# Reading the interface of a minibinder for a DUF2384 protein, one variant at a time

The surface covered by this binder is mostly helical, with nonpolar side chains such as methionine, valine, phenylalanine and tryptophan lying among charged ones. It belongs to a DUF2384 domain-containing protein from a Gemmatimonadota bacterium, and the sequence shown may be just one domain.

Target sequence: MSKLEAHATDRTIMMLDRLRGIFDSDAEISRALGVDPAQLSPWRRGQEPSDPAWDRLVDLFAVVSKLEGFYSPARTRTWLEGINAHLGDRSPLYLIRHGDTGEVISAIHATKAGAYV

Starting binder, a 68-residue minibinder: SEDPSLELIAILMDPETSVEEKYSVLKALLRHDPAIQAKVRELLEGMSEEEKRTFLYKAAKRALKHAP

Co-folded model of the target and the binder:
């Protein structure tokens, strides 16, 4: 494995391990990302995620990181999965899976500012 | 474990972070790839401020994959 491939694998593992603080299994992470649950074990062994899967992984990691310290892990998970009227009756995970993470970030900032229920 | 490049993603997502600061982060991630840096600089010249924010985050995610 080249040094460049080792960097991608190390970062993938770091992000997955951080996400395991929110989700209880790799299978649950795969569902959150909208990827085949069979894909996560190869990622941990050095297979690079596809570009779309990588984008979703980084987005989910960044969203979880922005909620850290503001919500507990359990509340973070409930928030990510819950239907949200401020997001047009979609969940944050739905938006992340569909490439609309910017809306999720805006909702986090509004929530932290006390702008809605 | 610690990864300085991975920690930079939170900075890129923050709407309070300026376009200039986001661009500096991307340049750091691309420091070993001057051809890609030159392409990024060229593309940014034609963008609005909002387009730059979206582009810089997307480019940084892709650069993060192999940044040292």
């Amino acid at each position: 494995m080249s040094k460049l491939e080792a960097h991608a694998t190390d970062r993938t593992i770091m992000m997955l391990d951080r996400l395991r603080g929110i989700f209880d299994s790799d299978a649950e992470i795969s569902r959150a990302l909208g990827v085949d649950p069979a894909q996560l074990s190869p990622w941990r062994r050095g297979q690079e995620p596809s570009d779309p899967a990588w984008d979703r992984l980084v987005d989910l990691f960044a969203v979880v990181s922005k909620l850290e310290g503001f919500y507990s892990p359990a509340r973070t998970r409930t928030w990510l999965e819950g239907i949200n009227a401020h997001l047009g009756d979609r969940s944050p995970l739905y938006l992340i899976r569909h490439g609309d993470t910017g809306e999720v970030i805006s909702a986090i900032h509004a929530t932290k500012a006390g702008a809605y229920v | 474990s610690e990864d300085p490049s991975l920690e930079l993603i939170a900075i890129l997502m923050d709407p309070e972070t300026s376009v200039e600061e986001k661009y500096s982060v991307l340049k750091a991630l691309l420091r070993h790839d001057p051809a890609i840096q030159a392409k990024v600089r060229e593309l940014l010249e034609g963008m609005s401020e909002e387009e730059k924010r979206t582009f810089l985050y997307k480019a940084a995610k892709r650069a993060l994959k192999h940044a040292p």

The binder meets this surface mainly through helices 1 and 4 and their neighbouring loops. All structures and outcomes here are computed, so each statement about binding is a model's prediction and not a measurement. Every variant is made from the running best and compared with it, and mutations always refer to the binder.

## 1. K65V

Binder K65, in helix 4, packs against target E48 and W54, forms a salt bridge with D51, and hydrogen-bonds to the backbones of A8 and P49. With valine here, the modelled interface deteriorates sharply.

Only the W54 contact survives. Valine is short and uncharged, so it probably cannot replace a lysine that offers both a long stalk for packing and a positive tip for this acidic patch.

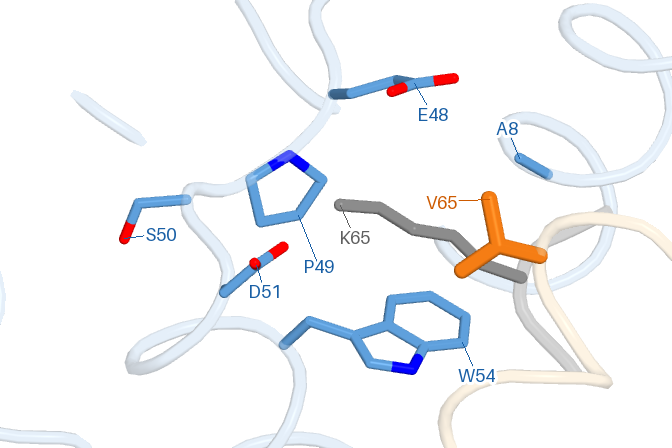
K65V beside target A8, E48, P49, D51 and W54, with the old side chain gray, the new one orange and target residues blue. The close-ups each come from a single predicted structure, whose polar contacts are dashed; the text counts only contacts that most of the models share.

## 2. L26V

Binder L26 sits in helix 2 and has no lasting contact with the target. Predicted binding is essentially unchanged by the smaller valine.

It also stays clear of the target. Binder K65 picks up a salt bridge with target E48, to no evident benefit, and the starting design remains the running best.

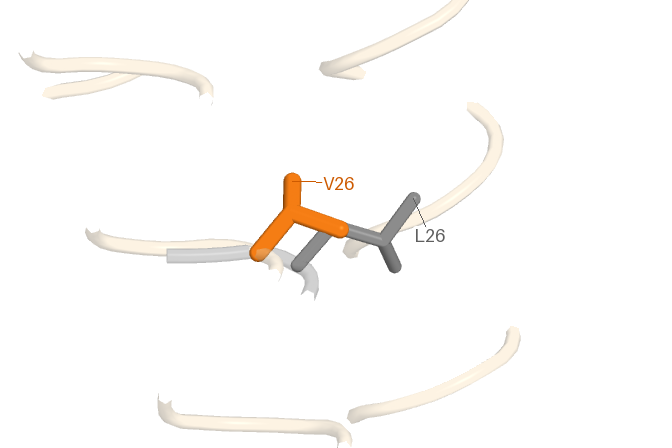
L26V, with no target residue near enough to draw.

## 3. P15N and L64F

Binder P15, in a loop, rests against target H109. L64, in helix 4, packs against target R11, W54 and V58, and its backbone hydrogen-bonds to R11. The pair of mutations is predicted to impair binding.

The asparagine trades H109 for a hydrogen bond to target S106, while the phenylalanine keeps leucine's partners and adds target M15. Losing the rigid proline or crowding in a ring could each be costly, but the two cannot be separated here.

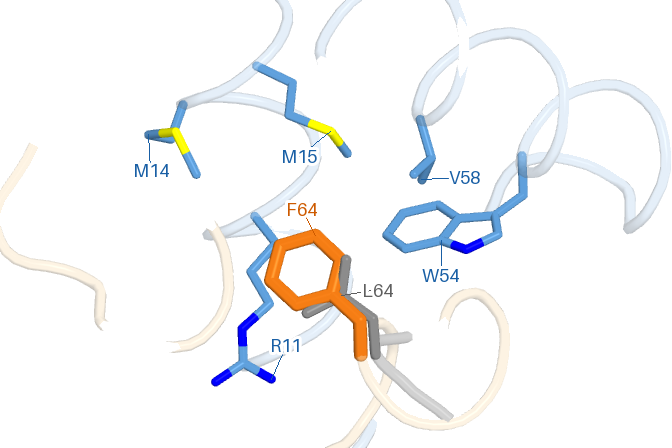
L64F among target R11, M14, M15, W54 and V58.

## 4. S24Q

Binder S24 is another helix 2 residue without a regular partner on the target. Glutamine is predicted to be tolerated, with no real gain.

The longer side chain finds no partner either, which probably explains the indifference. The mutation is not kept.

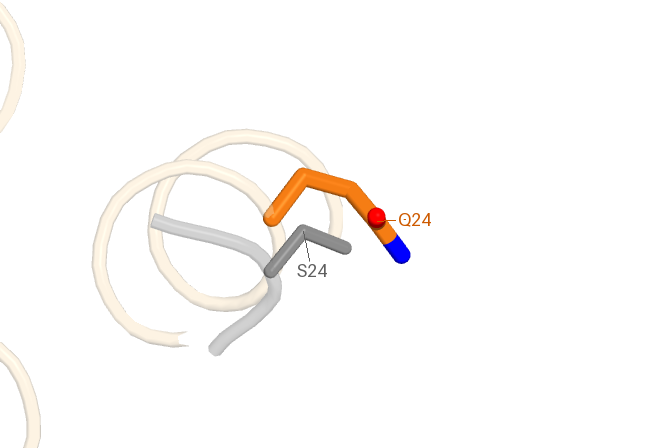
S24Q, with no target residue within drawing range.

## 5. S5P

Binder S5, in helix 1, only grazes target R11. With proline, the modelled interaction stays about as strong.

The ring now packs against R11, and a few contacts shift elsewhere. Proline often fits near the start of a helix, which may be why it does no harm. Serine stays.

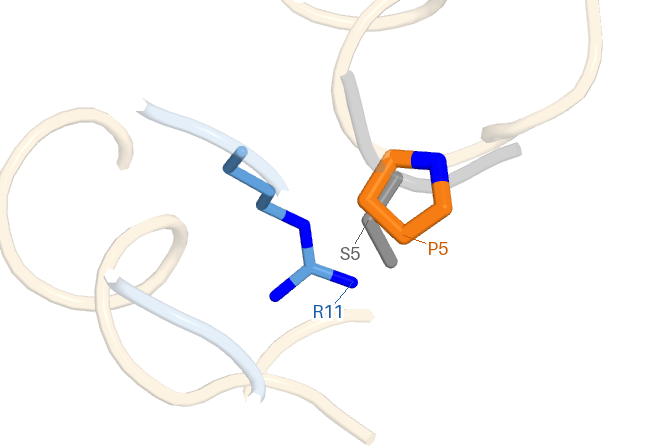
S5P next to target R11.

## 6. D14E and R62I

Binder D14, in a loop, lightly brushes target K66 and H109, while R62 in helix 4 forms salt bridges with target D51 and D55. Predicted binding is reduced when both are replaced.

The longer glutamate gains a salt bridge to K66 and a hydrogen bond to H109, but the isoleucine loses touch with the target. Removing a positive charge near two aspartates is a plausible cost, although neither mutation is tested alone.

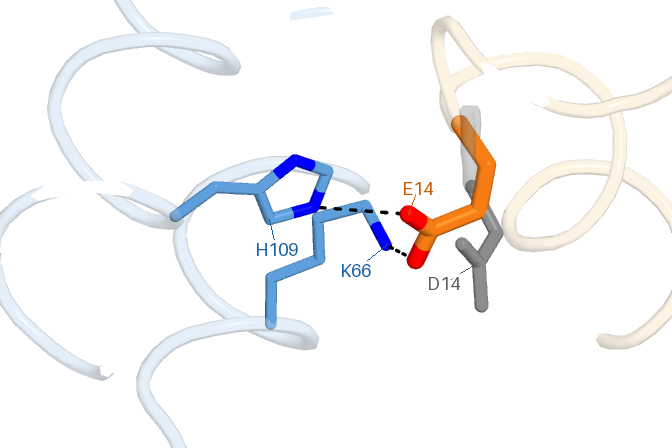
D14E with target K66 and H109.

## 7. E2P

Binder E2, in the N-terminal loop, makes no persistent target contact in the starting design. Proline leaves predicted binding about where it was.

It makes no such contact either, so this position seems to contribute little. The running best is still the starting design.

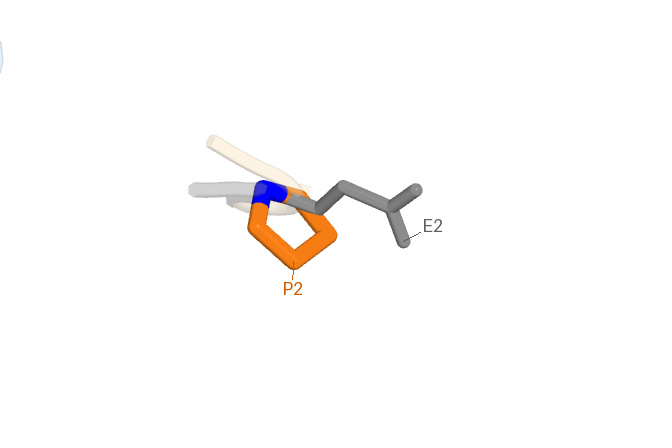
E2P, with no target residue close enough to show.

## 8. R62K and A67L

Binder R62 pairs with target D51 and D55, and A67, in the C-terminal loop, hydrogen-bonds to target R11 through its backbone. Together these mutations are predicted to improve binding, and the variant becomes the running best.

The lysine holds neither salt bridge, and the leucine keeps the backbone bond. Elsewhere, binder P15 gains target I105 and binder P68 gains target H7, while residues 64 to 66 each lose a contact. These shifts do not clearly explain the gain, and neither mutation can claim it alone. Evidently the R62 salt bridges are dispensable in this setting.

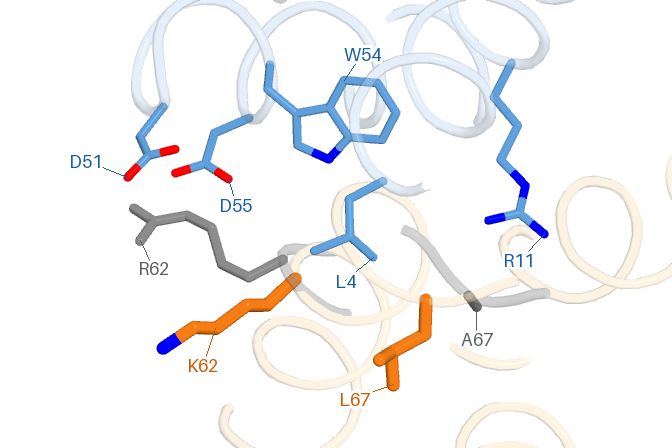
R62K and A67L with target L4, R11, D51, W54 and D55.

## 9. Y57H and K61E

Both residues lie in binder helix 4. Y57 hydrogen-bonds to target D59, while K61 forms a salt bridge with D59, packs against D55 and V58, and makes a backbone hydrogen bond with W54. The combination is predicted to be severely damaging.

The model can no longer place the binder reliably, so there are no new contacts to read. A glutamate facing two aspartates would be expected to repel them, and the shorter histidine may also fall short of D59.

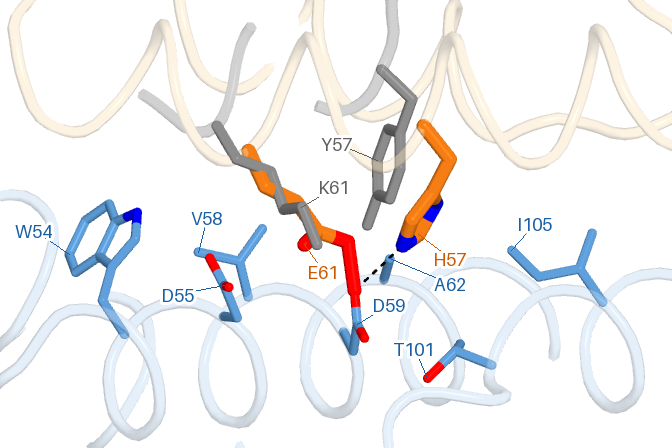
K61E and Y57H with target W54, D55, V58 and D59 among the surrounding residues.

## 10. M13I

In the running best, M13 of binder helix 1 lies against target D59, A62, T101 and I105. With isoleucine, the modelled interface improves, and this mutation is carried forward.

Isoleucine keeps A62 and I105, gives up D59 and T101, and packs against target K66. A compact, less flexible hydrophobic side chain may simply fit this spot more snugly.

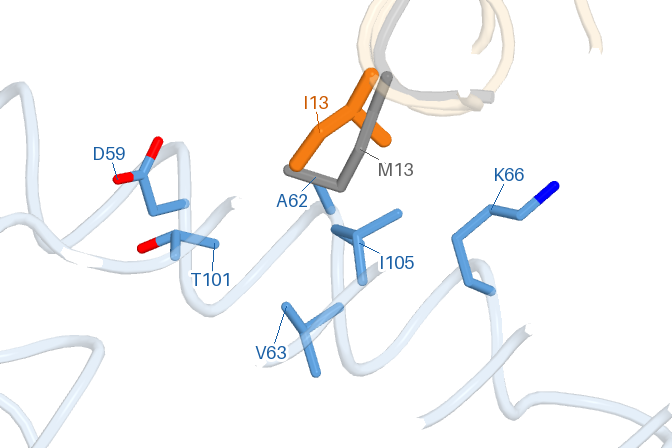
M13I among target D59, A62, K66, T101 and I105.

## 11. E2L

In the current running best, binder E2 forms a salt bridge with target R18. Leucine is predicted to be tolerated, without an advantage.

It packs against target M14 and F61 instead. One modest contact may be replacing another, or this terminal position may matter little, as E2P suggested. Glutamate stays.

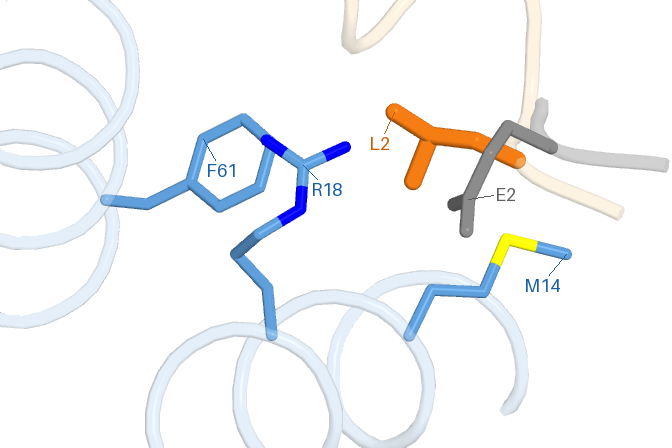
E2L near target M14, R18 and F61.

## 12. L6H

Binder L6, in helix 1, nestles among target R11, M14, M15 and F61. With histidine, the modelled interaction gets much weaker.

The ring retains M14 and F61 and hydrogen-bonds to target R18, but loses R11 and M15. Binder D3 also loses its hold on R11. A flat, polar ring probably suits this greasy site poorly, and the new hydrogen bond does not compensate.

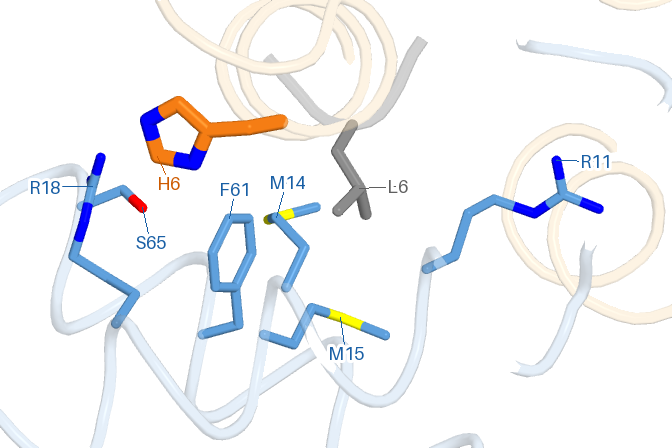
L6H with target R11, M14, M15, R18 and F61.

## 13. D3V and P68E

These mutations fall at opposite ends of the binder. D3 packs against target R11 and M14 and forms a salt bridge with R11, while P68 rests on target H7. Predicted binding is greatly reduced.

No trustworthy binding arrangement emerges. Valine removes the negative charge that pairs with R11, a likely contributor, but the loss of the terminal proline could matter too.

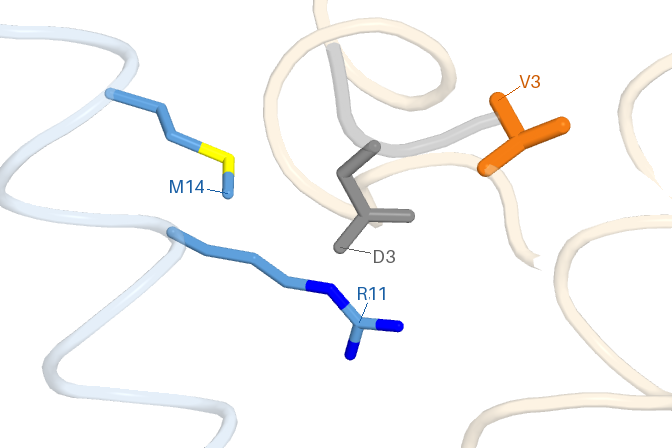
D3V beside target R11 and M14, with the variant laid onto the earlier design's pose.

## 14. I9N

Binder I9, in helix 1, packs against target V58, F61 and A62. Asparagine is predicted to impair binding heavily.

Of those partners only V58 remains. Binder I13 loses target A62 and K66, and the loop after it shifts its contacts. A polar amide on this nonpolar patch likely gives up water without finding new hydrogen bonds, unsettling its neighbours as well.

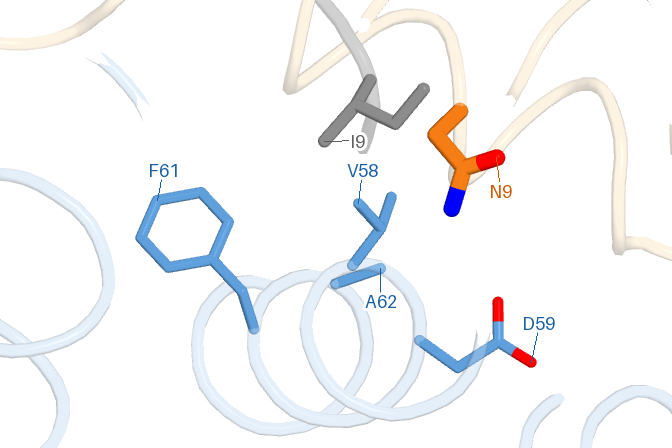
I9N against target V58, D59, F61 and A62.

## 15. E16Q and K65R

Binder E16, in a loop, packs against and hydrogen-bonds to target H109. K65 now forms salt bridges with target E48 and D51, packs against E48 and W54, and hydrogen-bonds to the P49 backbone. With both mutations, the modelled interface deteriorates.

Glutamine and arginine preserve nearly all of these interactions, though packing against E48 goes and small shifts occur elsewhere. The contacts offer no clear explanation, and either mutation could be responsible.

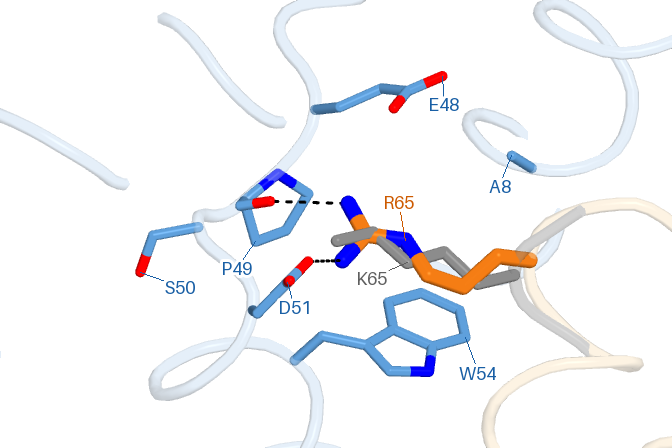
K65R with target E48, P49, D51 and W54.

## 16. E2P and D3N

Binder E2 and D3 form salt bridges with target R18 and R11, respectively. Replacing both weakens the modelled interaction.

Proline only skims target M14, while asparagine still packs against R11 and M14 but has no salt bridge. Since position 2 tolerated earlier changes, the lost charge at position 3 is the likelier cause, though it is not tested alone.

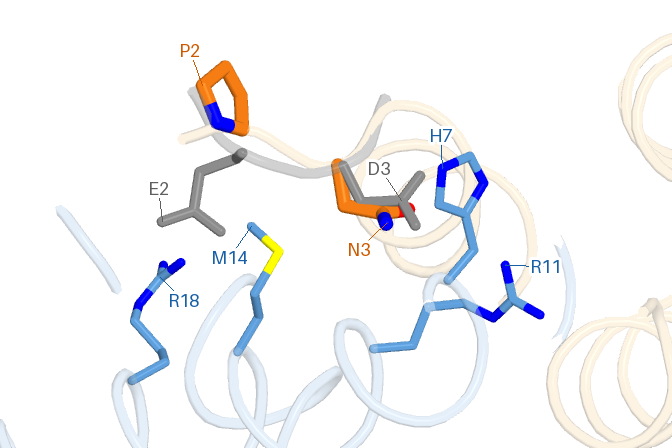
D3N and E2P near target H7, R11, M14 and R18.

## 17. K61R

Binder K61 forms salt bridges with target D55 and D59, packs against V58, and makes a backbone hydrogen bond with W54. Predicted binding is about the same with arginine.

All these contacts persist, with added packing against D55, suggesting that either long, positive side chain serves here. Lysine stays.

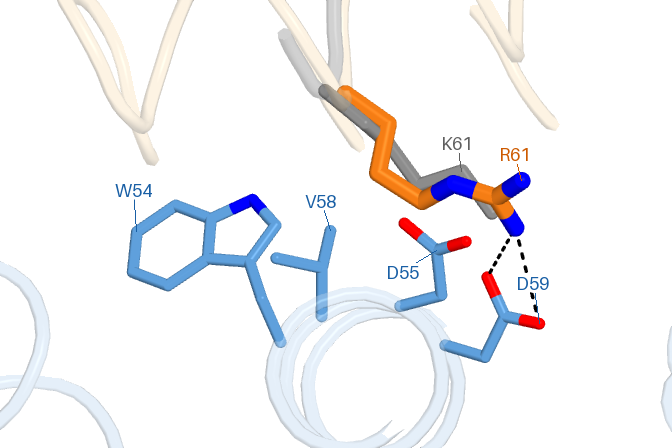
K61R with target W54, D55, V58 and D59.

## What this target wants from a binder

The overall best is variant 10, which carries M13I, R62K and A67L. Its interface is modelled with confidence, and it is predicted to bind better than the starting design.

Final sequence: SEDPSLELIAILIDPETSVEEKYSVLKALLRHDPAIQAKVRELLEGMSEEEKRTFLYKAAKKALKHLP

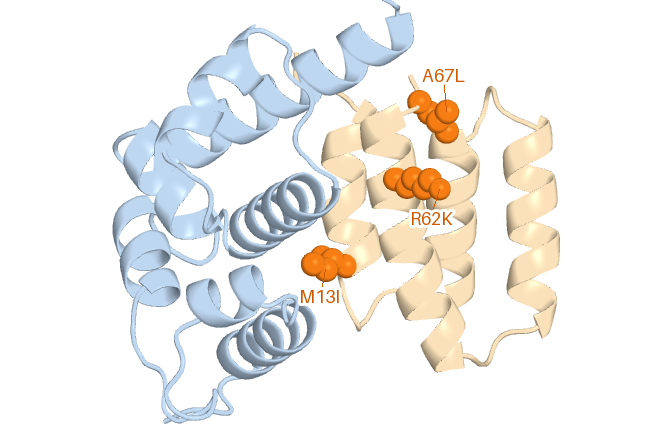
The whole final complex, with the target pale blue, the binder pale orange and side chains that differ from the start as orange spheres.

The predictions favor aliphatic side chains along binder helix 1: L6 against target M14, M15 and F61, I9 against target V58, F61 and A62, and I13 against target A62, K66 and I105. Polar replacements at positions 6 and 9 are the ones to avoid, even when they add a hydrogen bond.

Around that nonpolar centre, the predictions favor complementary charges. Binder position 61 takes lysine or arginine opposite target D55 and D59, with Y57 also bonding to D59. Position 65 does best with lysine reaching target E48 and D51, and poorly with valine. An aspartate at binder position 3, facing target R11, looks worth keeping. The evidence against removing that charge, or reversing the one at position 61, comes from paired mutations and is less certain.

Binder positions 2, 5, 24 and 26 tolerate the single substitutions tried, with no predicted gain. Throughout, the predictions appear to reward a side chain that suits its patch of the target more than one that merely adds contacts.